# Notebook: A Minibinder Against a DUF2007 Domain-Containing Protein

The target is a DUF2007 domain-containing protein from Actinomycetota; the stretch modelled here may be one domain of a longer chain.

Target sequence: MSGTGPDLTVLEVVPTEAEAELICSLLQDAGIPAMQRQTTMGGGAADGFPAGGPREILVRAEQLSRARETLERQQRGAG

The binder is a 92-residue helical minibinder.

Starting binder sequence: SELRRLLRDFREFMEVDKRPDNRRNRRRRERLLDNFIMHFADFFKRPRNRREDPKVRRLLKLLLRLYRKVHAGRRADEDDIDEIEDILEELA

Co-folded model of the target and the binder:
Amino acid sequence: MSGTGPDLTVLEVVPTEAEAELICSLLQDAGIPAMQRQTTMGGGAADGFPAGGPREILVRAEQLSRARETLERQQRGAG
Amino acid sequence: SELRRLLRDFREFMEVDKRPDNRRNRRRRERLLDNFIMHFADFFKRPRNRREDPKVRRLLKLLLRLYRKVHAGRRADEDDIDEIEDILEELA
Repeated sequence: MSGTGPDLTVLEVVPTEAEAELICSLLQDAGIPAMQRQTTMGGGAADGFPAGGPREILVRAEQLSRARETLERQQRGAG
Repeated sequence: SELRRLLRDFREFMEVDKRPDNRRNRRRRERLLDNFIMHFADFFKRPRNRREDPKVRRLLKLLLRLYRKVHAGRRADEDDIDEIEDILEELA
């Protein structure tokens, strides 16, 4: 069974698949492997979320600080 | 090509973003941007399309900022929109 290791932690929960894709792409570009998975927080079908619904973004616990810093730097560097 | 299609899709978002701020136009902006982002991400995930290019990194930063403003119901920064279009034109 393949896995990402026992030390995965949630970096962020985002409302849409589109936002999750952007964040994962930024982390991957910074050399930080990231997973996403669907959460049940959105509930049933008509929960108001766009396609894909809420997503958890997961990184290794040892990279959590780097991941957060990377996202902060991207926001700060963009303006 | 797919990059030309992405550019065309983003330009459709740009057209709707110029319209008056009402519920119908906000929903359409959100749908167009979500669709564009999903196609954009799918295109650049493919190994043959991956680029280690500062312009792609900048584009990702701008798209995340734009996404968050549009989905919060805030007016987007015209400079960010123009830079996204410029980068897409350069890549296509």

The site centers on a target helix that offers two kinds of surface. Ala18, Leu22, Ile23 and Leu26 form a greasy strip, while Glu17, Glu19, Glu21 and Asp29 supply negative charge. Glu12 adds another acid from a neighboring strand, Thr16 sits in a loop, and Gln74 lies on a second helix.

The starting binder uses its helices 2 and 3. Its Ile37, Leu63 and Leu64 cover the greasy strip, its Lys45 and Arg68 pair with target glutamates, and its Tyr67 hydrogen-bonds to the target's Thr16.

Every structure and every verdict on binding below is computed; none has been measured.

## Histidine 71 to phenylalanine

On helix 3, histidine 71 to phenylalanine in the binder is predicted to strengthen binding to the target. His71 has no steady contact in the starting design. Phe71 rests against the target's Pro15, and the binder's neighboring Tyr67 also gains contact with Ala18. A likely reason is that a nonpolar aromatic ring suits proline better than a more polar imidazole does. Phe71 is carried forward.

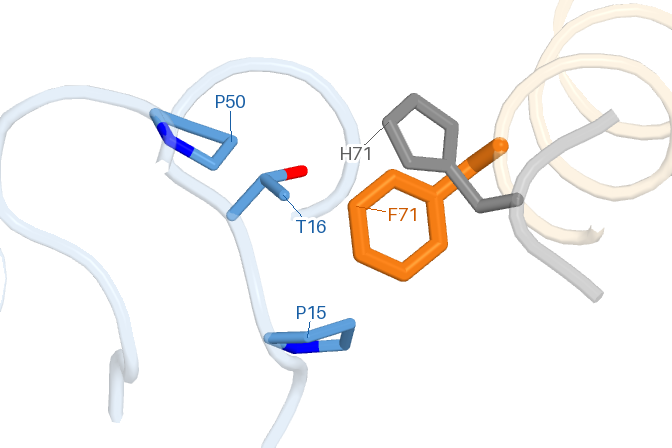
Histidine 71 to phenylalanine, with the target's Pro15, Thr16 and Pro50; the old side chain is gray, the new one orange and the target's residues blue. The close-ups each come from a single predicted structure, whose polar contacts are dashed; only those that persist from model to model count as bonds in the text.

## Arginine 51 to glutamine, with tyrosine 67 to aspartate

As a result of arginine 51 to glutamine and tyrosine 67 to aspartate, predicted affinity decreases sharply. Arg51, in a loop, has no steady contact to lose. Tyr67, on helix 3, hydrogen-bonds to the target's Thr16 and touches Ala18, Glu19 and Leu22. The variant yields no dependable placement, so its new contacts cannot be read. Aspartate's negative charge near Glu19 may contribute, but the two substitutions are not separated. The best design so far keeps Arg51 and Tyr67.

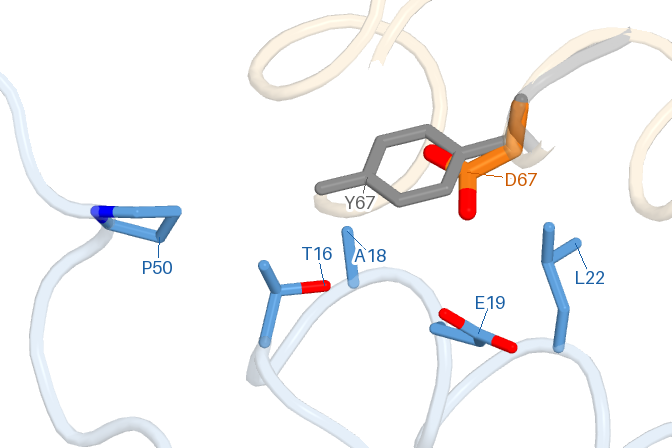
Tyrosine 67 to aspartate, laid onto the earlier design's pose, with the target's Thr16, Ala18, Glu19, Leu22 and Pro50.

## Arginine 65 to valine, with tyrosine 67 to histidine

Bearing the arginine 65 to valine and tyrosine 67 to histidine substitutions, the binder is predicted to bind the target more strongly. Both positions are on helix 3. Arg65 lies against the target's Ala78, whereas Val65 only grazes Gln74. His67 gives up Tyr67's contacts with Ala18 and Leu22 but hydrogen-bonds to both Thr16 and Glu19. The binder's Asp34 also comes to rest on Thr16 and Ala18. The added polar link to Glu19 is a plausible source of the gain, though this variant alone cannot assign credit. Both substitutions are carried forward.

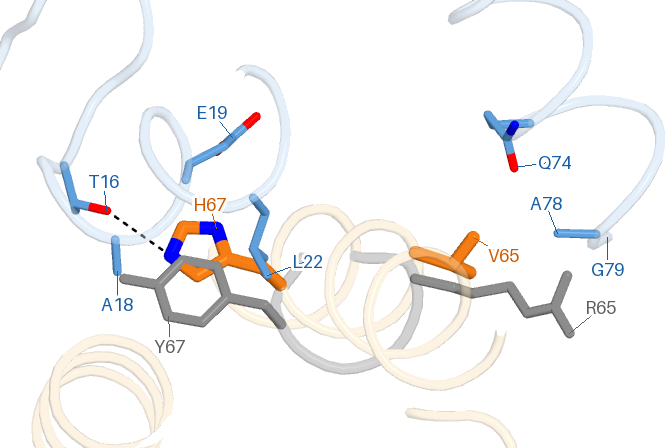
Arginine 65 to valine and tyrosine 67 to histidine, with target residues including Thr16, Glu19, Gln74 and Ala78.

## Phenylalanine 71 to leucine

At the helix 3 position facing the target's loop, phenylalanine 71 to leucine in the binder is predicted to weaken binding to the target by a wide margin. Phe71 and Leu71 both touch the target's Thr16, so the direct contact survives. What disappears is nearby: Asp34's contact with Thr16 and His67's hydrogen bond to it. Leucine is greasy but not aromatic, which may matter here, although the contacts do not fully explain so large a drop. Phe71 stays.

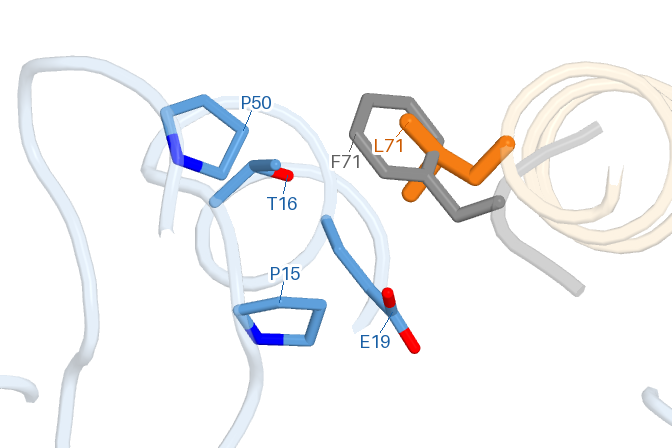
Phenylalanine 71 to leucine, with the target's Pro15, Thr16, Glu19 and Pro50.

## Leucine 60 to glutamine

As a result of leucine 60 to glutamine, predicted affinity holds. Leu60, on helix 3, touches the target's Ser25 and Leu26; Gln60 touches Leu22 and Leu26 instead. The binder's Leu64 meanwhile trades its contact with Leu22 for one with Gln75. Glutamine is long enough to keep some nonpolar contact, which may be why the change is tolerated. With no gain, Leu60 remains in the best design so far.

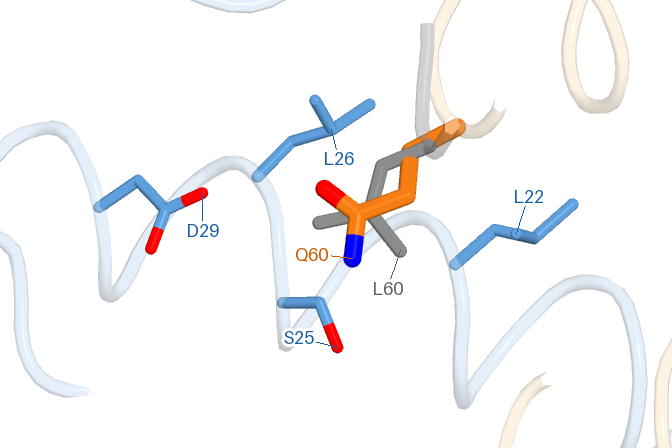
Leucine 60 to glutamine, with the target's Leu22, Ser25, Leu26 and Asp29.

## Leucine 64 to glycine

Bearing the leucine 64 to glycine substitution, the binder is predicted to bind the target far less strongly. Leu64 sits mid-interface on helix 3, against the target's Glu19, Leu22, Ile23 and Leu26. Glycine has no side chain to cover that greasy patch, and the model no longer settles on a trustworthy pose. Glycine also tends to loosen helices, a second possible cost. Leu64 stays.

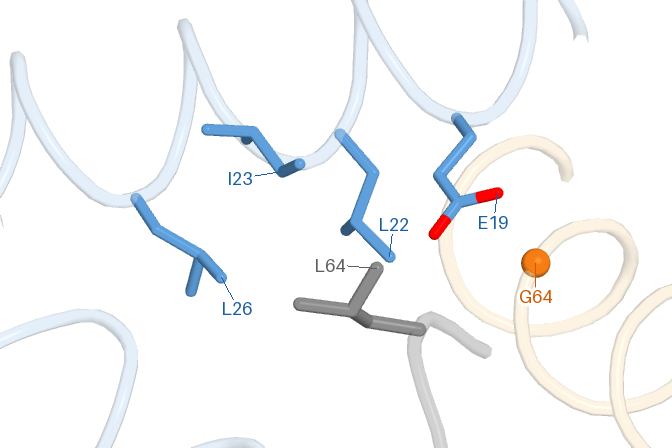
Leucine 64 to glycine, with the target's Glu19, Leu22, Ile23 and Leu26.

## Arginine 68 to serine

At a charged helix 3 position, arginine 68 to serine in the binder is predicted to weaken binding to the target severely. Arg68 forms salt bridges with the target's Glu12 and Glu19 and lies against Gln75. Serine is short and uncharged, so it cannot replace those salt bridges, the likeliest reason for the loss. No reliable pose emerges for the variant, and Arg68 is retained.

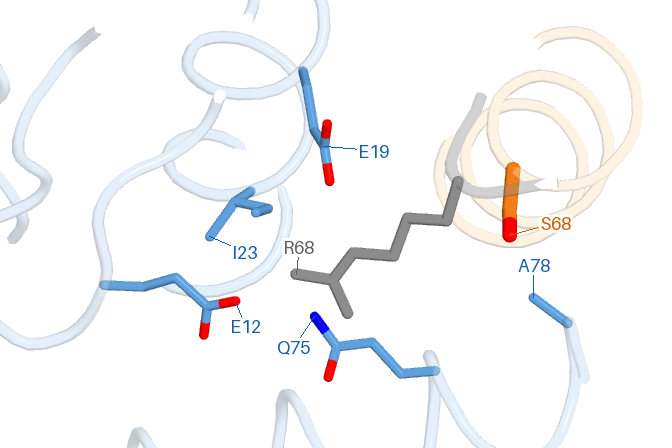
Arginine 68 to serine, with the target's Glu12, Glu19, Ile23, Gln75 and Ala78.

## Valine 65 to arginine

As a result of valine 65 to arginine, predicted affinity increases. Val65 makes only slight contact with the target's Gln74; Arg65 again lies against Ala78. The longer side chain probably reaches a surface that valine cannot.

This also clarifies the earlier pair. With Arg65 restored, the design differs from the one before that pair only by His67, and it is predicted to be better. The histidine therefore earns the credit, and valine does not. Arg65 is carried forward.

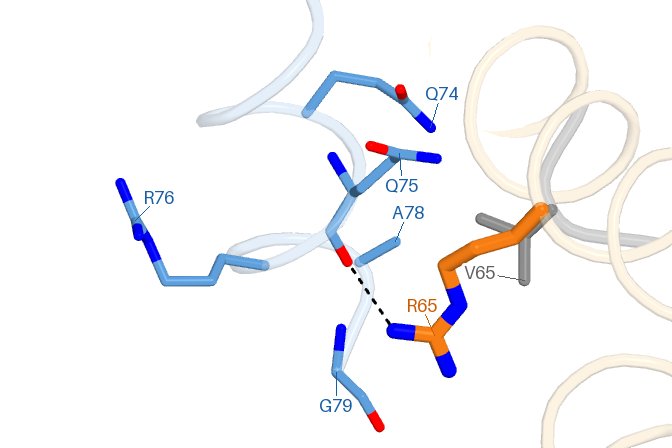
Valine 65 to arginine, with the target's Gln74, Gln75, Arg76, Ala78 and Gly79.

## Isoleucine 37 to phenylalanine

Bearing the isoleucine 37 to phenylalanine substitution, the binder is predicted to bind the target much less strongly. Ile37, on helix 2, nestles against the target's Ala18 and Leu22. Phenylalanine is also greasy, so polarity is not the problem; its greater bulk may be hard to fit here. The variant has no dependable pose to confirm this. Ile37 stays.

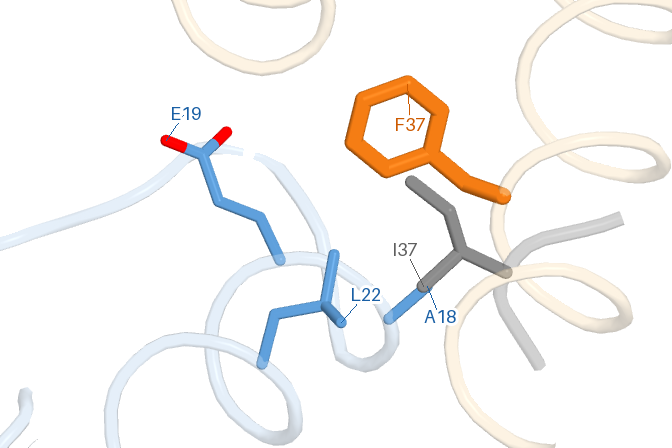
Isoleucine 37 to phenylalanine, with the target's Ala18, Glu19 and Leu22.

## Aspartate 34 to alanine

On helix 2, aspartate 34 to alanine in the binder is predicted to weaken binding to the target. Asp34 hydrogen-bonds to the target's Thr16 and touches both Thr16 and Ala18. Ala34 keeps only a faint contact with Ala18. Its small, nonpolar side chain probably leaves too little to engage Thr16. Asp34 remains.

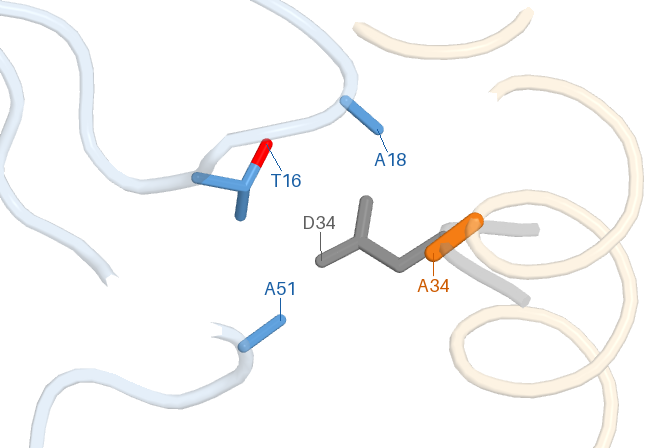
Aspartate 34 to alanine, with the target's Thr16, Ala18 and Ala51.

## Leucine 63 to valine

As a result of leucine 63 to valine, predicted affinity falls steeply. Leu63, on helix 3, rests on the target's Leu22, while the shorter Val63 has no steady contact. The whole pose shifts. The binder's Phe40 and Ala41 move onto Leu22 and its Phe44 onto Leu26, but Leu60 loses Ser25 and Leu64 loses Ile23 and Leu26. The lost reach of one side chain is a plausible trigger. Leu63 stays.

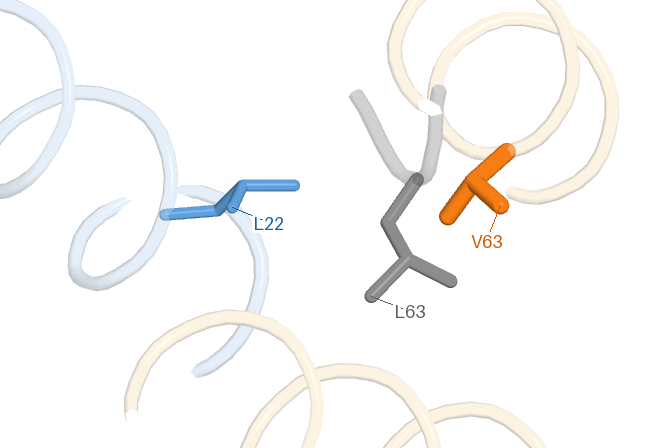
Leucine 63 to valine, with the target's Leu22.

## Lysine 61 to proline

Bearing the lysine 61 to proline substitution, the binder is predicted to bind the target more strongly. Lys61, on helix 3, touches the target's Gln74. Pro61 touches Gln74 and Leu26, and its backbone hydrogen-bonds to Gln75, as does the backbone of Arg65. Proline's nonpolar ring plausibly suits Leu26 better than a charged lysine. Because proline often disrupts helices, the result merits caution. Pro61 is carried forward.

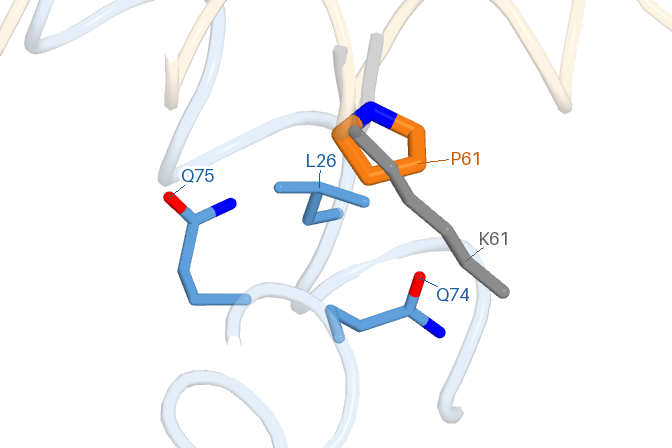
Lysine 61 to proline, with the target's Leu26, Gln74 and Gln75.

## Alanine 41 to methionine

On helix 2, alanine 41 to methionine in the binder is predicted to leave binding to the target as is. Ala41 has only marginal contact with the target's Glu21, and Met41 makes a fuller one. Elsewhere, Asp34 loses Ala18 and Leu60 loses Ser25. A greasy side chain probably gains little from a charged glutamate. Ala41 stays.

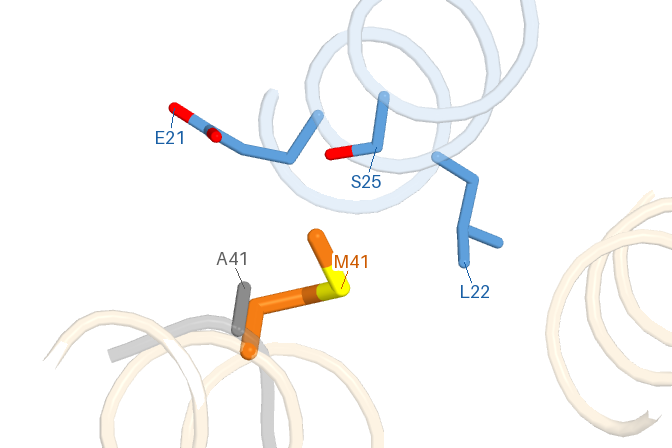
Alanine 41 to methionine, with the target's Glu21, Leu22 and Ser25.

## Aspartate 34 to asparagine, with phenylalanine 44 to lysine

As a result of aspartate 34 to asparagine and phenylalanine 44 to lysine, predicted affinity holds. Both positions are on helix 2. Asn34 keeps Asp34's contacts with the target's Thr16 and Ala18 but not its hydrogen bond. Phe44 has no steady contact, while Lys44 forms a salt bridge with Asp29. The new charge pair may offset the lost hydrogen bond, but the substitutions are not tested apart. Asp34 and Phe44 stay.

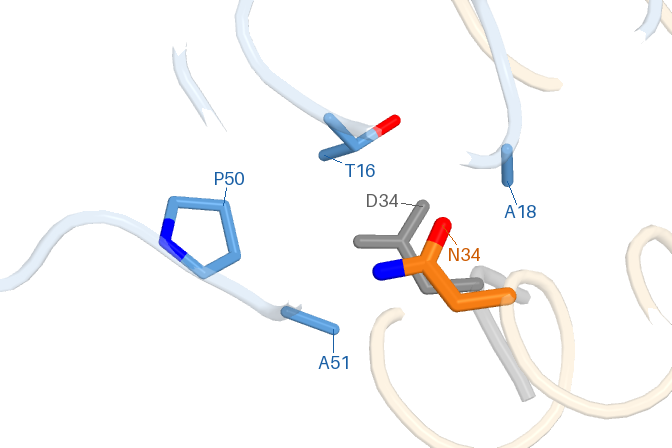
Aspartate 34 to asparagine, with the target's Thr16, Ala18, Pro50 and Ala51.

## Lysine 18 to alanine

Bearing the lysine 18 to alanine substitution, the binder is predicted to bind the target with unchanged strength. Position 18, on helix 1, has no steady target contact with either residue. Its distance from the interface probably explains the neutral result. Lys18 stays.

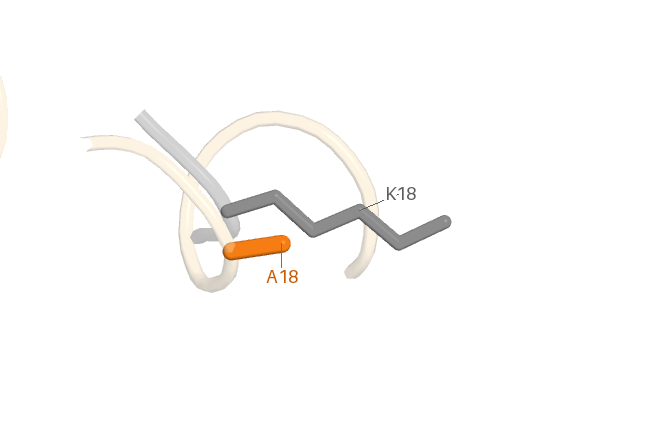
Lysine 18 to alanine, with no target residue close enough to be drawn.

## Lysine 45 to arginine

At a charged position on helix 2, lysine 45 to arginine in the binder is predicted to leave binding to the target as is. Lys45 and Arg45 each form a salt bridge with the target's Glu21. Both side chains are long and positive, which is probably what counts here. Lys45 stays.

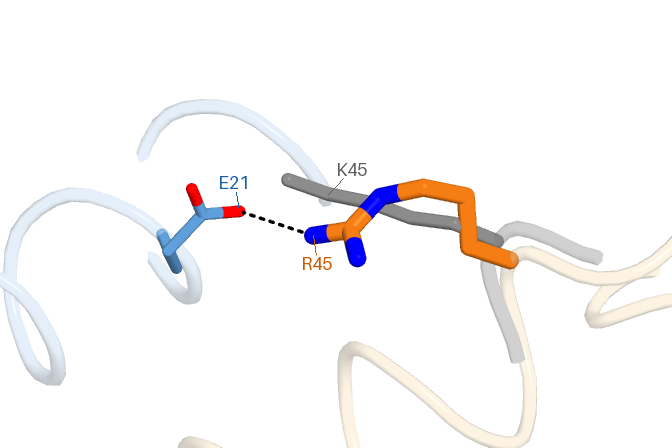
Lysine 45 to arginine, with the target's Glu21.

## Arginine 31 to lysine, with arginine 68 to glutamate

As a result of arginine 31 to lysine and arginine 68 to glutamate, predicted affinity drops heavily. Position 31, on helix 2, has no steady contact before or after. At position 68, on helix 3, the salt bridges to the target's Glu12 and Glu19 vanish. Glu68 instead sits near Glu19 with the same charge, though it hydrogen-bonds to Gln75. Asp34's hydrogen bond to Thr16 and some of Pro61's contacts are also lost. Charge repulsion is a likely cause, and the earlier serine variant independently points to Arg68's importance. Both arginines stay.

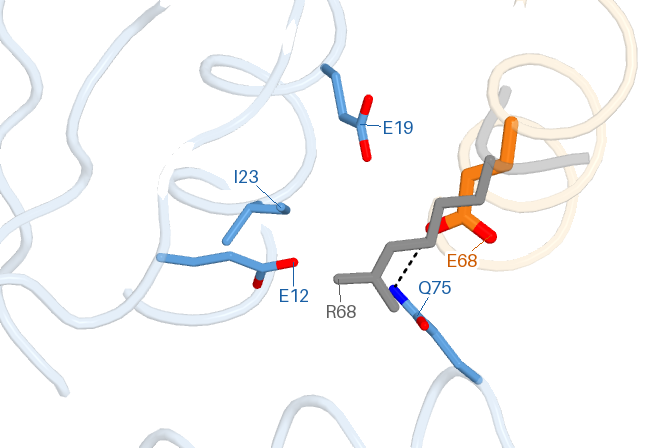
Arginine 68 to glutamate, with the target's Glu12, Glu19, Ile23 and Gln75.

## Alanine 41 to methionine, with lysine 45 to arginine

Bearing the alanine 41 to methionine and lysine 45 to arginine substitutions, the binder is predicted to bind the target with unchanged strength. On helix 2, Met41 lies more fully against the target's Glu21, and Arg45 keeps the salt bridge to it. The binder's Arg58 gains a side-chain hydrogen bond to the backbone of Ala78, while Leu60 loses Ser25. The result matches each substitution tried alone. Ala41 and Lys45 stay.

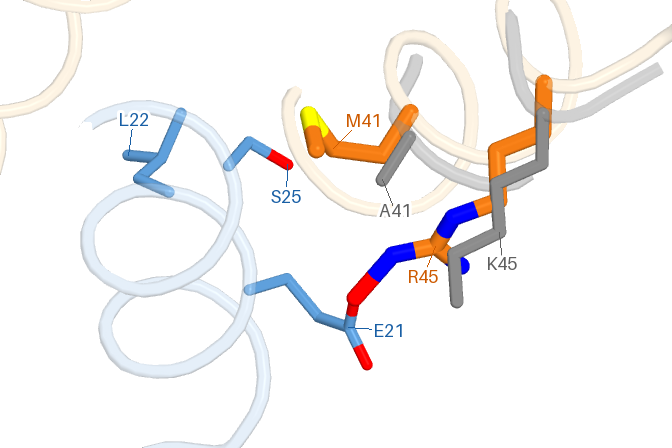
Alanine 41 to methionine and lysine 45 to arginine, with the target's Glu21, Leu22 and Ser25.

## The overall best design

The best design overall is the one carrying Pro61, His67 and Phe71, with arginine at position 65 as in the starting binder. It is predicted to bind far better than the start, through a confidently modelled interface.

Final binder sequence: SELRRLLRDFREFMEVDKRPDNRRNRRRRERLLDNFIMHFADFFKRPRNRREDPKVRRLLPLLLRLHRKVFAGRRADEDDIDEIEDILEELA

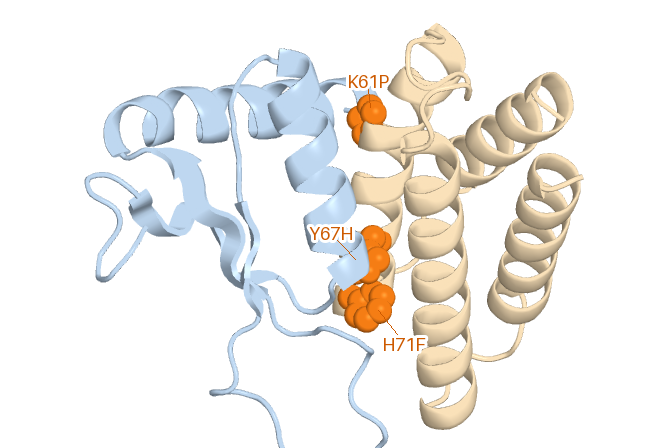
The whole final complex, with the target pale blue, the binder pale orange and the side chains that differ from the start shown as orange spheres.

## What this target wants from a binder

The predictions favor a greasy core flanked by well-placed charge. Against the target's Ala18, Leu22, Ile23 and Leu26, the binder's Ile37, Leu63 and Leu64 need nonpolar side chains of the right size: larger at 37, shorter at 63 and none at 64 are all predicted to be costly. Position 60 is more forgiving and accepts glutamine.

Around that core, the target's acids favor positive partners. Arginine at 68 faces Glu12 and Glu19, and both serine and the glutamate-containing variant fare badly. Position 45 needs a long positive side chain, lysine or arginine, for Glu21.

Near Thr16, histidine is favored at 67 and phenylalanine at 71, where leucine is not an adequate substitute. Position 34 favors a polar side chain over alanine; asparagine may serve, but it was tried only alongside Lys44. Along the edge near Gln74 and Gln75, proline is favored at 61 and arginine over valine at 65.

The predictions advise against placing negative charge near Glu19, trimming the leucines of the core, or expecting extra contact alone to help, as Met41 shows.